# Shaping a minibinder against the UPF0102 protein GXZ86_02520

The starting design is a 66-residue minibinder with a short strand and two helices. Its strand pairs with an edge strand of the target, the UPF0102 protein GXZ86_02520 from Eubacteriales, while its helices lie across a neighbouring target loop.

Target: MKKSYEKGLQGEQIAAQYLEAIGYKILKTRYRIIGGEIDLIVKDGDVTCFVEVKYRPDARLGDALDAITEKKLARIAYAKKVWLQEHPATKTRTDIVEITRAGVRLLKGE

Starting binder: QREYIWFPAPGMTLDEAIEEFEEGAERVRQYIEEADPDDPRLEEAREYHEWAKRKVREYREKRRRQ

Backbone model:
Amino acid sequence: MKKSYEKGLQGEQIAAQYLEAIGYKILKTRYRIIGGEIDLIVKDGDVTCFVEVKYRPDARLGDALDAITEKKLARIAYAKKVWLQEHPATKTRTDIVEITRAGVRLLKGE
Amino acid sequence: QREYIWFPAPGMTLDEAIEEFEEGAERVRQYIEEADPDDPRLEEAREYHEWAKRKVREYREKRRRQ
């Protein structure tokens, strides 16, 4: 039996391990406030990165095309705003980490 | 446009990777052909399809060089 990644908390932990391996620094995991959440907040040098983790460990390639809903986008935007009020940053970026059975894809920046 | 880094699953052979990406590209192609033109996931689907085709070419070239 092929052990894939365990669900939920494990996806964020796996993403953090990959990001640390390429030199990012983890600032916060599972940042949750009333009205918002962000899966990971990390530093890539002087850039603060807000990371969305798509954890689909049993998915085949092409099965993980779920777009982030408008409601979820609003929750993420609010959490970013609150974080930046408390932790000012001049450079920010949003990254996606997609975990499937074929591997892990890190998409940098918008 | 968007920069990416890819970490393949451990233990996957080049032939297995080629098959996985070819099958993935075909699934996404079918999605694109069947989707409503206003589907908000179409841009992501097209980008994913191009990425998967690029990975097939890269893996086939790597296999040829072995």

Binder Glu3, Ile5, Phe7 and Ala9 make backbone hydrogen bonds with target Lys108, Leu106, Val104 and Ala102, respectively. The helices cover the target loop from Arg60 to Ala67. All structures and binding outcomes here are computed, not measured.

Each round makes swaps in the current lead, the best binder so far. Residues belong to the binder unless marked as the target's.

## Round 1: R2N/E20L/Y31W

Arg2 rests on target Leu107, and Tyr31 has no steady contact. Glu20 touches target Leu61 and Ala102, hydrogen-bonds to the former's backbone and forms a salt bridge with target Arg101.

The predicted effect of R2N/E20L/Y31W is to weaken binding sharply. Asn2 and Trp31 only graze the target, and Leu20 keeps just target Ala102. Leucine cannot replace glutamate's polar bonds, which may explain part of the loss.

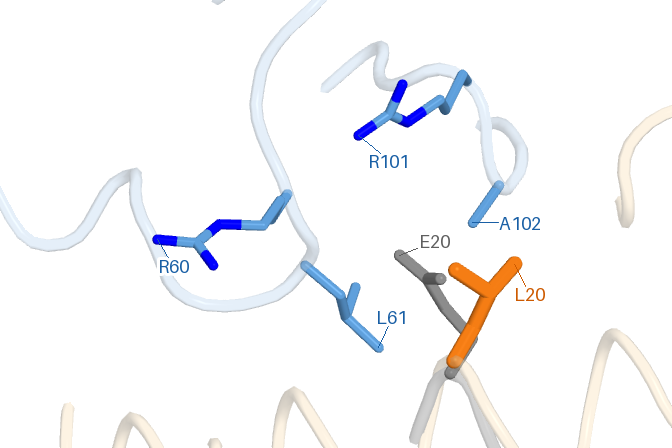
E20L beside target Arg60, Leu61, Arg101 and Ala102, with the old side chain gray, the new one orange and target residues blue. Throughout, dashed lines are the polar contacts of just the one model drawn; the discussion ignores those that don't recur across predictions.

## Round 2: R2Y/E3K

Arg2 lies against target Leu107. Glu3 holds target Lys108 through both backbone pairing and a salt bridge.

Per the model, R2Y/E3K probably impairs recognition of the target. Tyr2 keeps the leucine contact and Lys3 the backbone bond, but the charge reversal removes the salt bridge. A few contacts appear elsewhere, apparently without compensating.

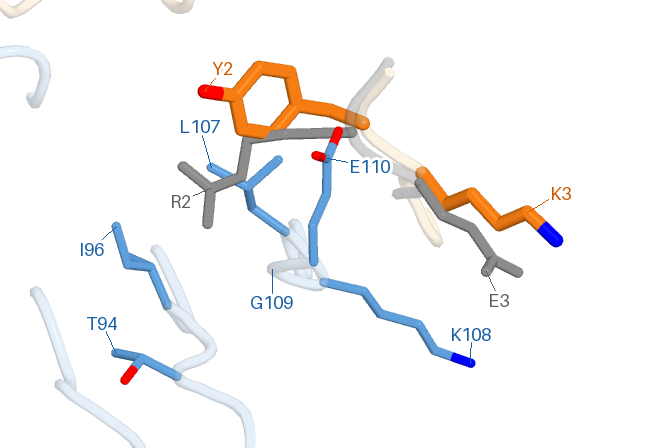
R2Y/E3K near target Ile96, Leu107 and Lys108.

## Round 3: Y4M/W6Y/Y48F

Tyr4 only brushes the target strand, while Trp6 spans target Ala102 to Arg105. Tyr48 contacts target Leu61, Gly62, Leu65, Glu98 and Arg105.

Under Y4M/W6Y/Y48F, interaction with the target is predicted to be favoured, and this becomes the current lead. Met4 settles on target Leu107, Tyr6 hydrogen-bonds to the backbone of target Ala102, and Phe48 stays on target Leu61 and Gly62. Flexible methionine may fit the leucine better, and dropping the hydroxyl at 48 may suit a nonpolar patch, but no swap can be credited alone.

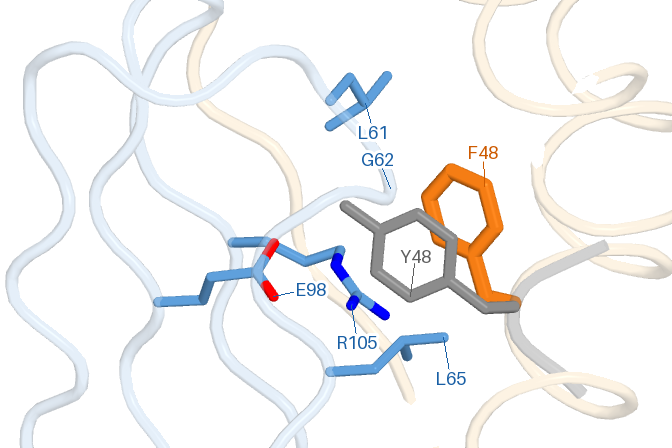
Y48F among target Leu61, Gly62, Leu65, Glu98 and Arg105.

## Round 4: R2K/F7I/A45E

Arg2 now contacts target Leu107 and Lys108. Phe7 sits against target Tyr18, Ile22 and Val104, and Ala45 grazes target Leu65.

Introduced into the current lead, R2K/F7I/A45E produces a large predicted loss in binding. Ile7 keeps its backbone bond but packs only against target Tyr18, suggesting it is too short for this hydrophobic patch. Lys2 and Glu45 make little or no contact, and Glu44 loses its salt bridge to target Lys54.

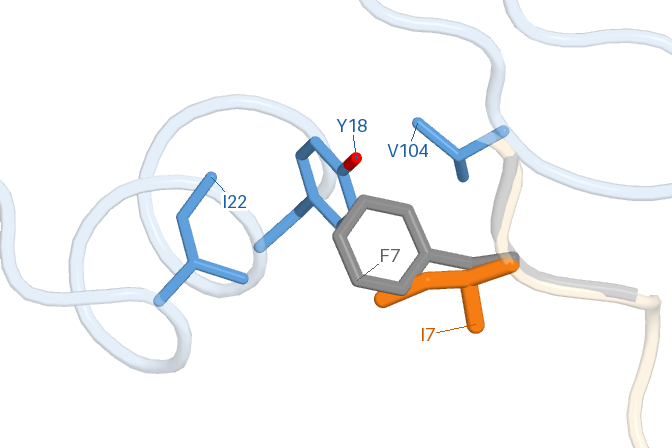
F7I facing target Tyr18, Ile22 and Val104.

## Round 5: E20M/W51K

Glu20 links target Leu61 and Arg101, and Trp51 lies against target Arg105.

Against the current lead, E20M/W51K is predicted to bind far more weakly. No reliable placement emerges, so the new contacts are unknown. Methionine cannot form the salt bridge, and lysine would bring positive charge near an arginine; either could hurt.

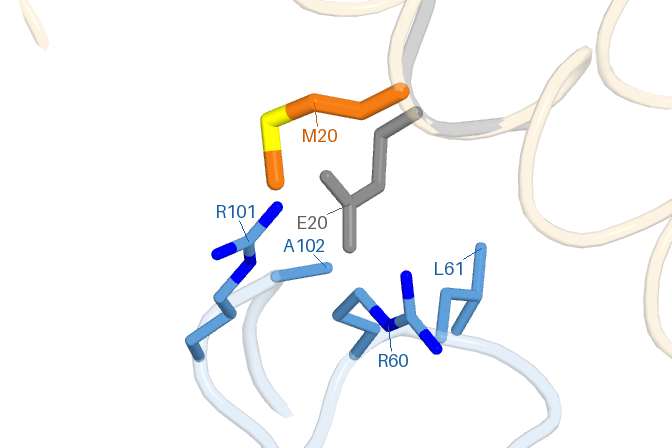
E20M overlaid on the earlier design's pose, near target Arg60, Leu61, Arg101 and Ala102.

## Round 6: E3L/F21K

Glu3 pairs with target Lys108, and Phe21 covers target Leu61.

What E3L/F21K does to modelled binding is weaken it greatly. Again the binder has no trustworthy position. Besides the lost salt bridge, a plausible cost is putting a charge where an aromatic ring shields a leucine.

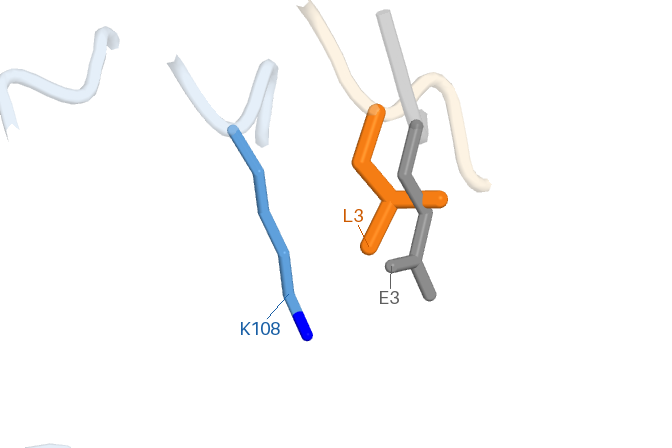
E3L overlaid on the earlier design's pose, beside target Lys108.

## Round 7: Q1G/K55M

Neither Gln1, at the chain's tip, nor Lys55, in the second helix, touches the target steadily.

The model suggests that Q1G/K55M probably enhances recognition, and both swaps join the current lead. Gly1 and Met55 make no steady contact either, so the interface does not explain the gain. An effect on the binder's own fold is possible.

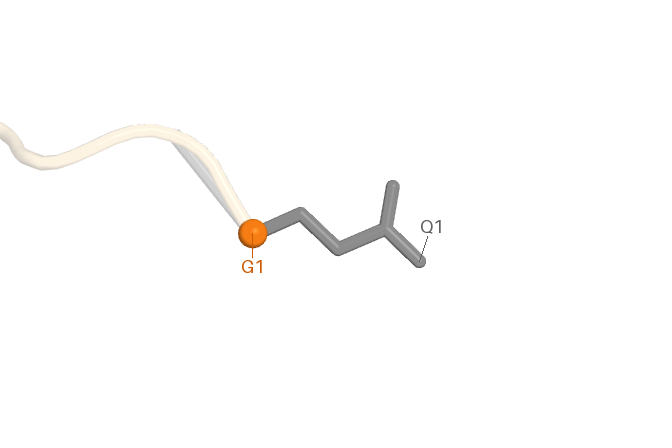
Q1G, with no target residue close enough to be drawn.

## Round 8: R2Y/E3K

This pair returns in a new background, where Arg2 touches target Leu107 and Lys108, and Glu3 still has its salt bridge.

With R2Y/E3K, the interaction is expected to be essentially unaffected, and the current lead stays. Tyr2 now also reaches target Ile96 and Gly109, while Lys3 retains only the backbone bond. The wider aromatic contact may offset the lost charge pair, unlike in round 2.

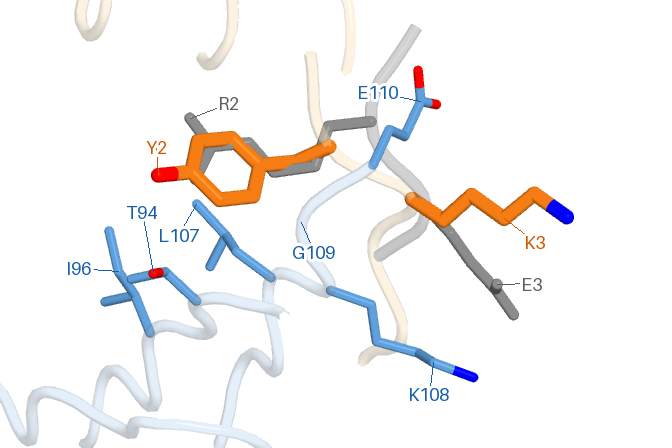
R2Y/E3K beside target Ile96, Leu107, Lys108 and Gly109.

## Round 9: R2Y/E44S

Arg2 rests on target Leu107 and Lys108. Glu44 touches target Leu65 and forms a salt bridge with target Lys54, though it also lies near the like-charged target Glu98.

In the current lead, R2Y/E44S produces a computed loss in binding. Tyr2 spreads as in round 8, but Ser44 only skims the target loop. Serine, short and uncharged, gives up the salt bridge, a possible cause.

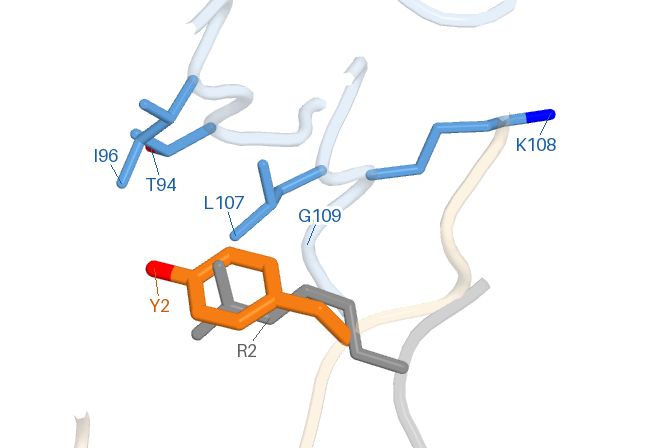
R2Y near target Ile96, Leu107, Lys108 and Gly109.

## Round 10: G24A/E44S

Gly24 just grazes target Leu61, while Glu44 reaches target Lys54 and Leu65.

G24A/E44S comes out weaker than the current lead in the prediction. Ala24 presses on target Leu61 and Val28 picks up target Leu65, while Ser44 again makes little contact. Added contact need not help: the new methyl group may crowd the helix against the loop.

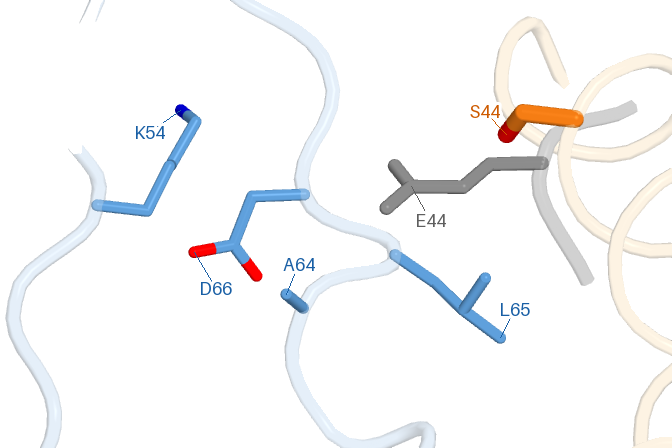
E44S near target Lys54, Ala64, Leu65 and Asp66.

## Round 11: M4F/Y31K/E44D

Met4 lies on target Leu107, Tyr31 brushes target Leu65, and Glu44 pairs with target Lys54.

The modelled effect of M4F/Y31K/E44D is to weaken binding greatly. Phe4 keeps the leucine contact and Lys31 hydrogen-bonds to the backbone of target Gly62. Asp44 keeps the charge but loses the salt bridge, probably for lack of reach. Serine lost it at less cost, so the other swaps or aspartate's poor helix propensity may contribute.

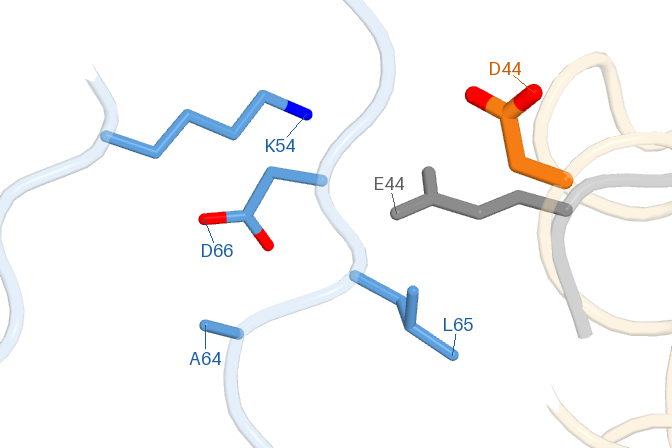
E44D near target Lys54, Ala64, Leu65 and Asp66.

## Round 12: E3K/G24A

Glu3 forms its salt bridge with target Lys108, and Gly24 sits lightly by target Leu61.

According to the model, E3K/G24A probably impairs recognition. Lys3 keeps the backbone bond without the bridge, and Ala24 meets target Leu61. Val28 shifts from target Gly62 to Leu65, which Arg41 releases, consistent with alanine nudging the helices along the loop.

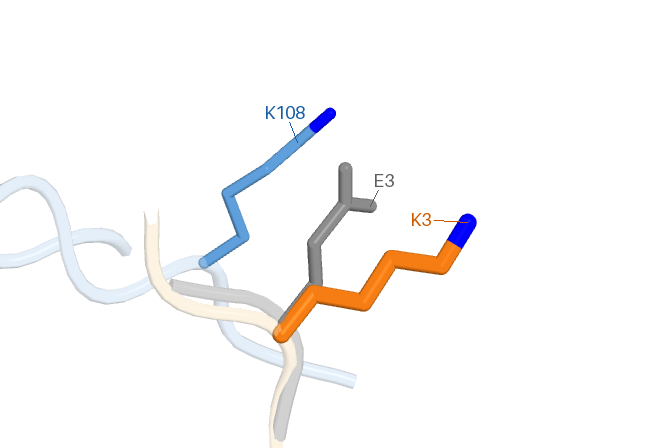
E3K beside target Lys108.

## Round 13: E3K/G24A/R57A

Glu3 and Gly24 again start beside target Lys108 and Leu61, respectively. Arg57 has no steady target contact.

Under E3K/G24A/R57A, the interaction is predicted to be disfavoured. Ala24 again meets the leucine, and Lys3 puts its charge close to target Lys108. Ala57 stays clear of the target and brings no evident rescue.

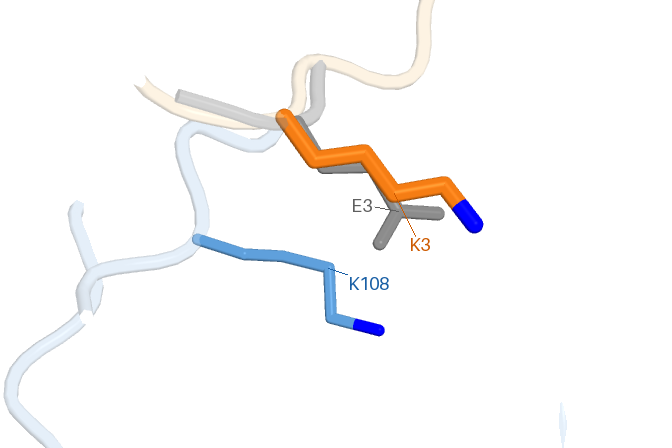
E3K next to target Lys108.

## Round 14: Y6P/F21I

Tyr6 contacts and hydrogen-bonds to target Ala102, and Phe21 covers target Leu61.

Placed in the current lead, Y6P/F21I produces a large predicted loss in binding. Pro6 and Ile21 only graze the target. Despite some new contacts elsewhere, Arg2 leaves target Leu107 and Glu3 loses its backbone bond to target Lys108. Proline's ring restricts the backbone and probably distorts the strand, while isoleucine may cover the leucine poorly.

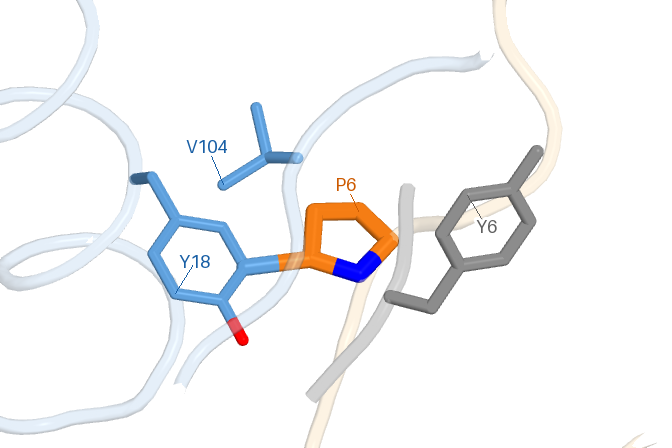
Y6P near target Tyr18 and Val104, with the old binder overlaid on the new pose.

## Round 15: I5W/F7K/F48H

Ile5 pairs with and rests on target Leu106. Phe7 fills the patch by target Tyr18, and Phe48 contacts target Leu61, Gly62 and Arg105.

Compared with the current lead, I5W/F7K/F48H is far weaker in the model, with no dependable bound arrangement. Bulk at 5, charge at 7 and polarity at 48 could each disrupt a hydrophobic contact.

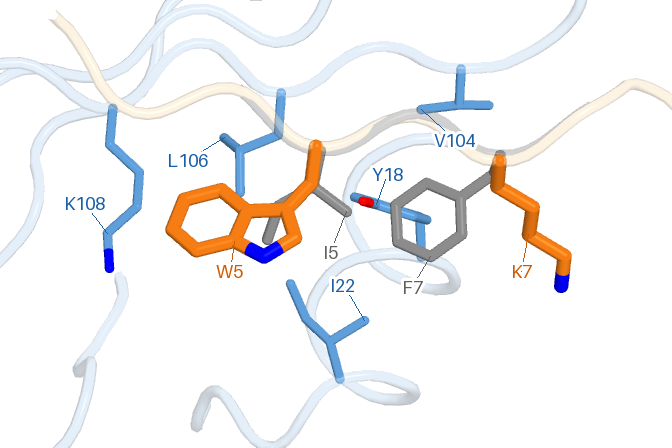
F7K and I5W near target Tyr18, Ile22, Val104 and Leu106.

## Round 16: R27K/P40M/E47Q

Arg27 lies along target Arg60 despite their like charges, hydrogen-bonds to the backbone of target Leu61 and forms a salt bridge with target Asp63. Pro40 touches target Ala67, and Glu47 brushes target Leu107.

The expected effect of R27K/P40M/E47Q is to weaken binding. Lys27 keeps only its interactions with target Asp63, while Met40 and Gln47 make little or no contact. Arginine's broad, flat head may do several jobs that lysine cannot, although Glu23 gains a salt bridge to target Arg60.

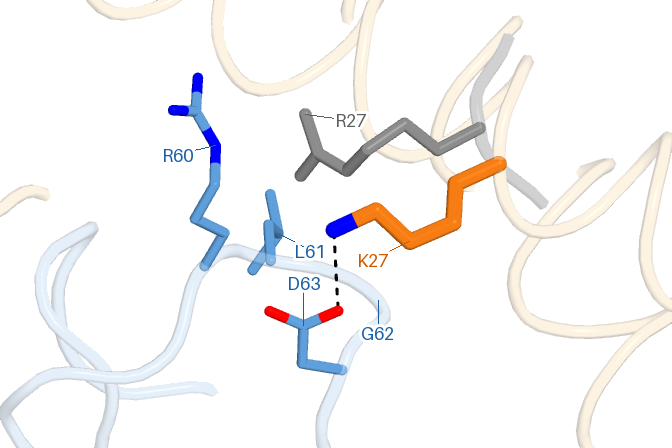
R27K beside target Arg60, Leu61, Gly62 and Asp63.

## Round 17: E3K/E44S

Glu3 and Glu44 form salt bridges with target Lys108 and Lys54, respectively.

Per the model, E3K/E44S probably leaves recognition intact, and the current lead is kept. Both bridges vanish, while Lys3 keeps its backbone bond and Val28 gains target Leu65. Neither bridge seems essential, which tempers the earlier explanations. The contacts do not show why this pair is tolerated when R2Y/E44S is not.

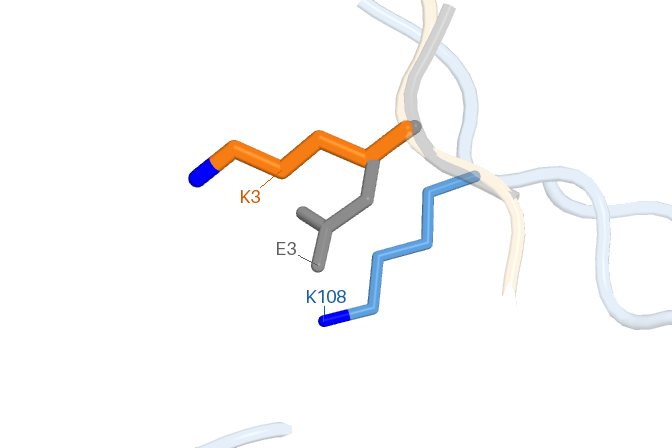
E3K alongside target Lys108.

## Round 18: Y6M/F7Y/R27V

Tyr6 hydrogen-bonds to target Ala102, Phe7 sits against target Tyr18, Ile22 and Val104, and Arg27 grips the target loop around Asp63.

With Y6M/F7Y/R27V, the interaction is predicted to be strongly disfavoured. Tyr7 keeps phenylalanine's contacts, and Met6 touches more of the target strand but loses the hydrogen bond. Val27 only grazes target Asp63, and Ala9 no longer packs against target Ala102. The lost polar bonds are likely contributors, though a poorly placed hydroxyl at 7 cannot be excluded.

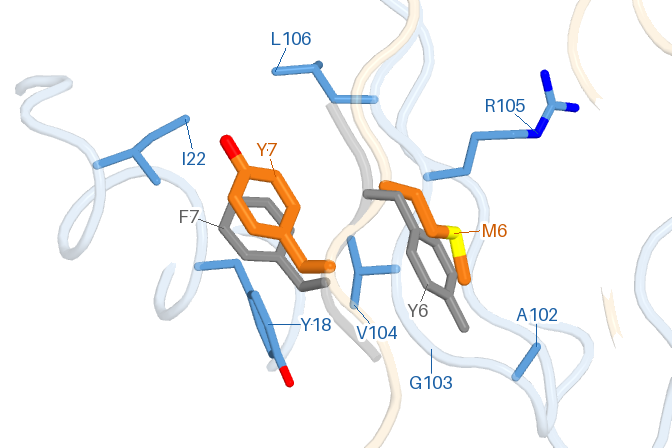
F7Y and Y6M near target Tyr18, Ile22 and Ala102 to Leu106.

## The final design

The best design is the lead from round 7, carrying Q1G/Y4M/W6Y/Y48F/K55M. It is predicted to bind better than the start, with a confidently modelled interface.

Final binder: GREMIYFPAPGMTLDEAIEEFEEGAERVRQYIEEADPDDPRLEEAREFHEWAKRMVREYREKRRRQ

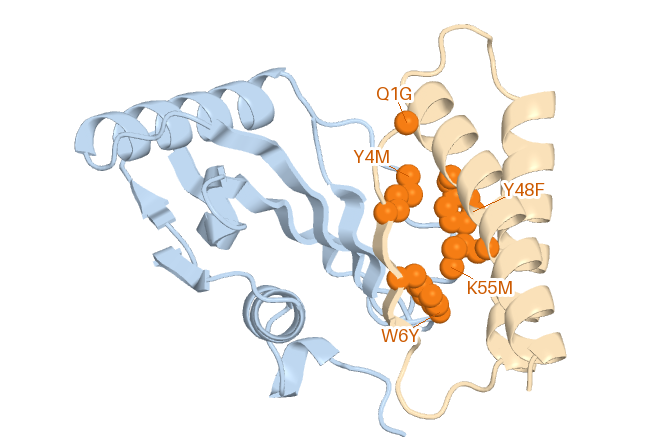
The final complex, with the target pale blue, the binder pale orange and side chains that differ from the start as orange spheres.

## What this target wants

Every round combined swaps, so preferences at single positions remain inferences. The predictions favor an undistorted binder strand paired along target Ala102 to Lys108. It carries hydrophobic Met4 and Ile5 against target Leu107 and Leu106, Tyr6 as a hydrogen-bond donor to target Ala102, and an aromatic Phe7 against target Tyr18, Ile22 and Val104.

On the helices, they favor aromatic Phe21, Phe48 and Trp51 around target Leu61, with acidic Glu20 facing target Arg101 and Arg27 reaching target Asp63 and the loop backbone. Position 24 appears best left as glycine, since every variant with alanine there fared worse. The salt bridges from Glu3 and Glu44 are more negotiable, depending on the accompanying swaps.

The predictions argue against proline in the strand, charged or shorter side chains at 7 and 21, and nonpolar replacements at 20 and 27. They also leave room for gains away from the interface, as with Gly1 and Met55 together.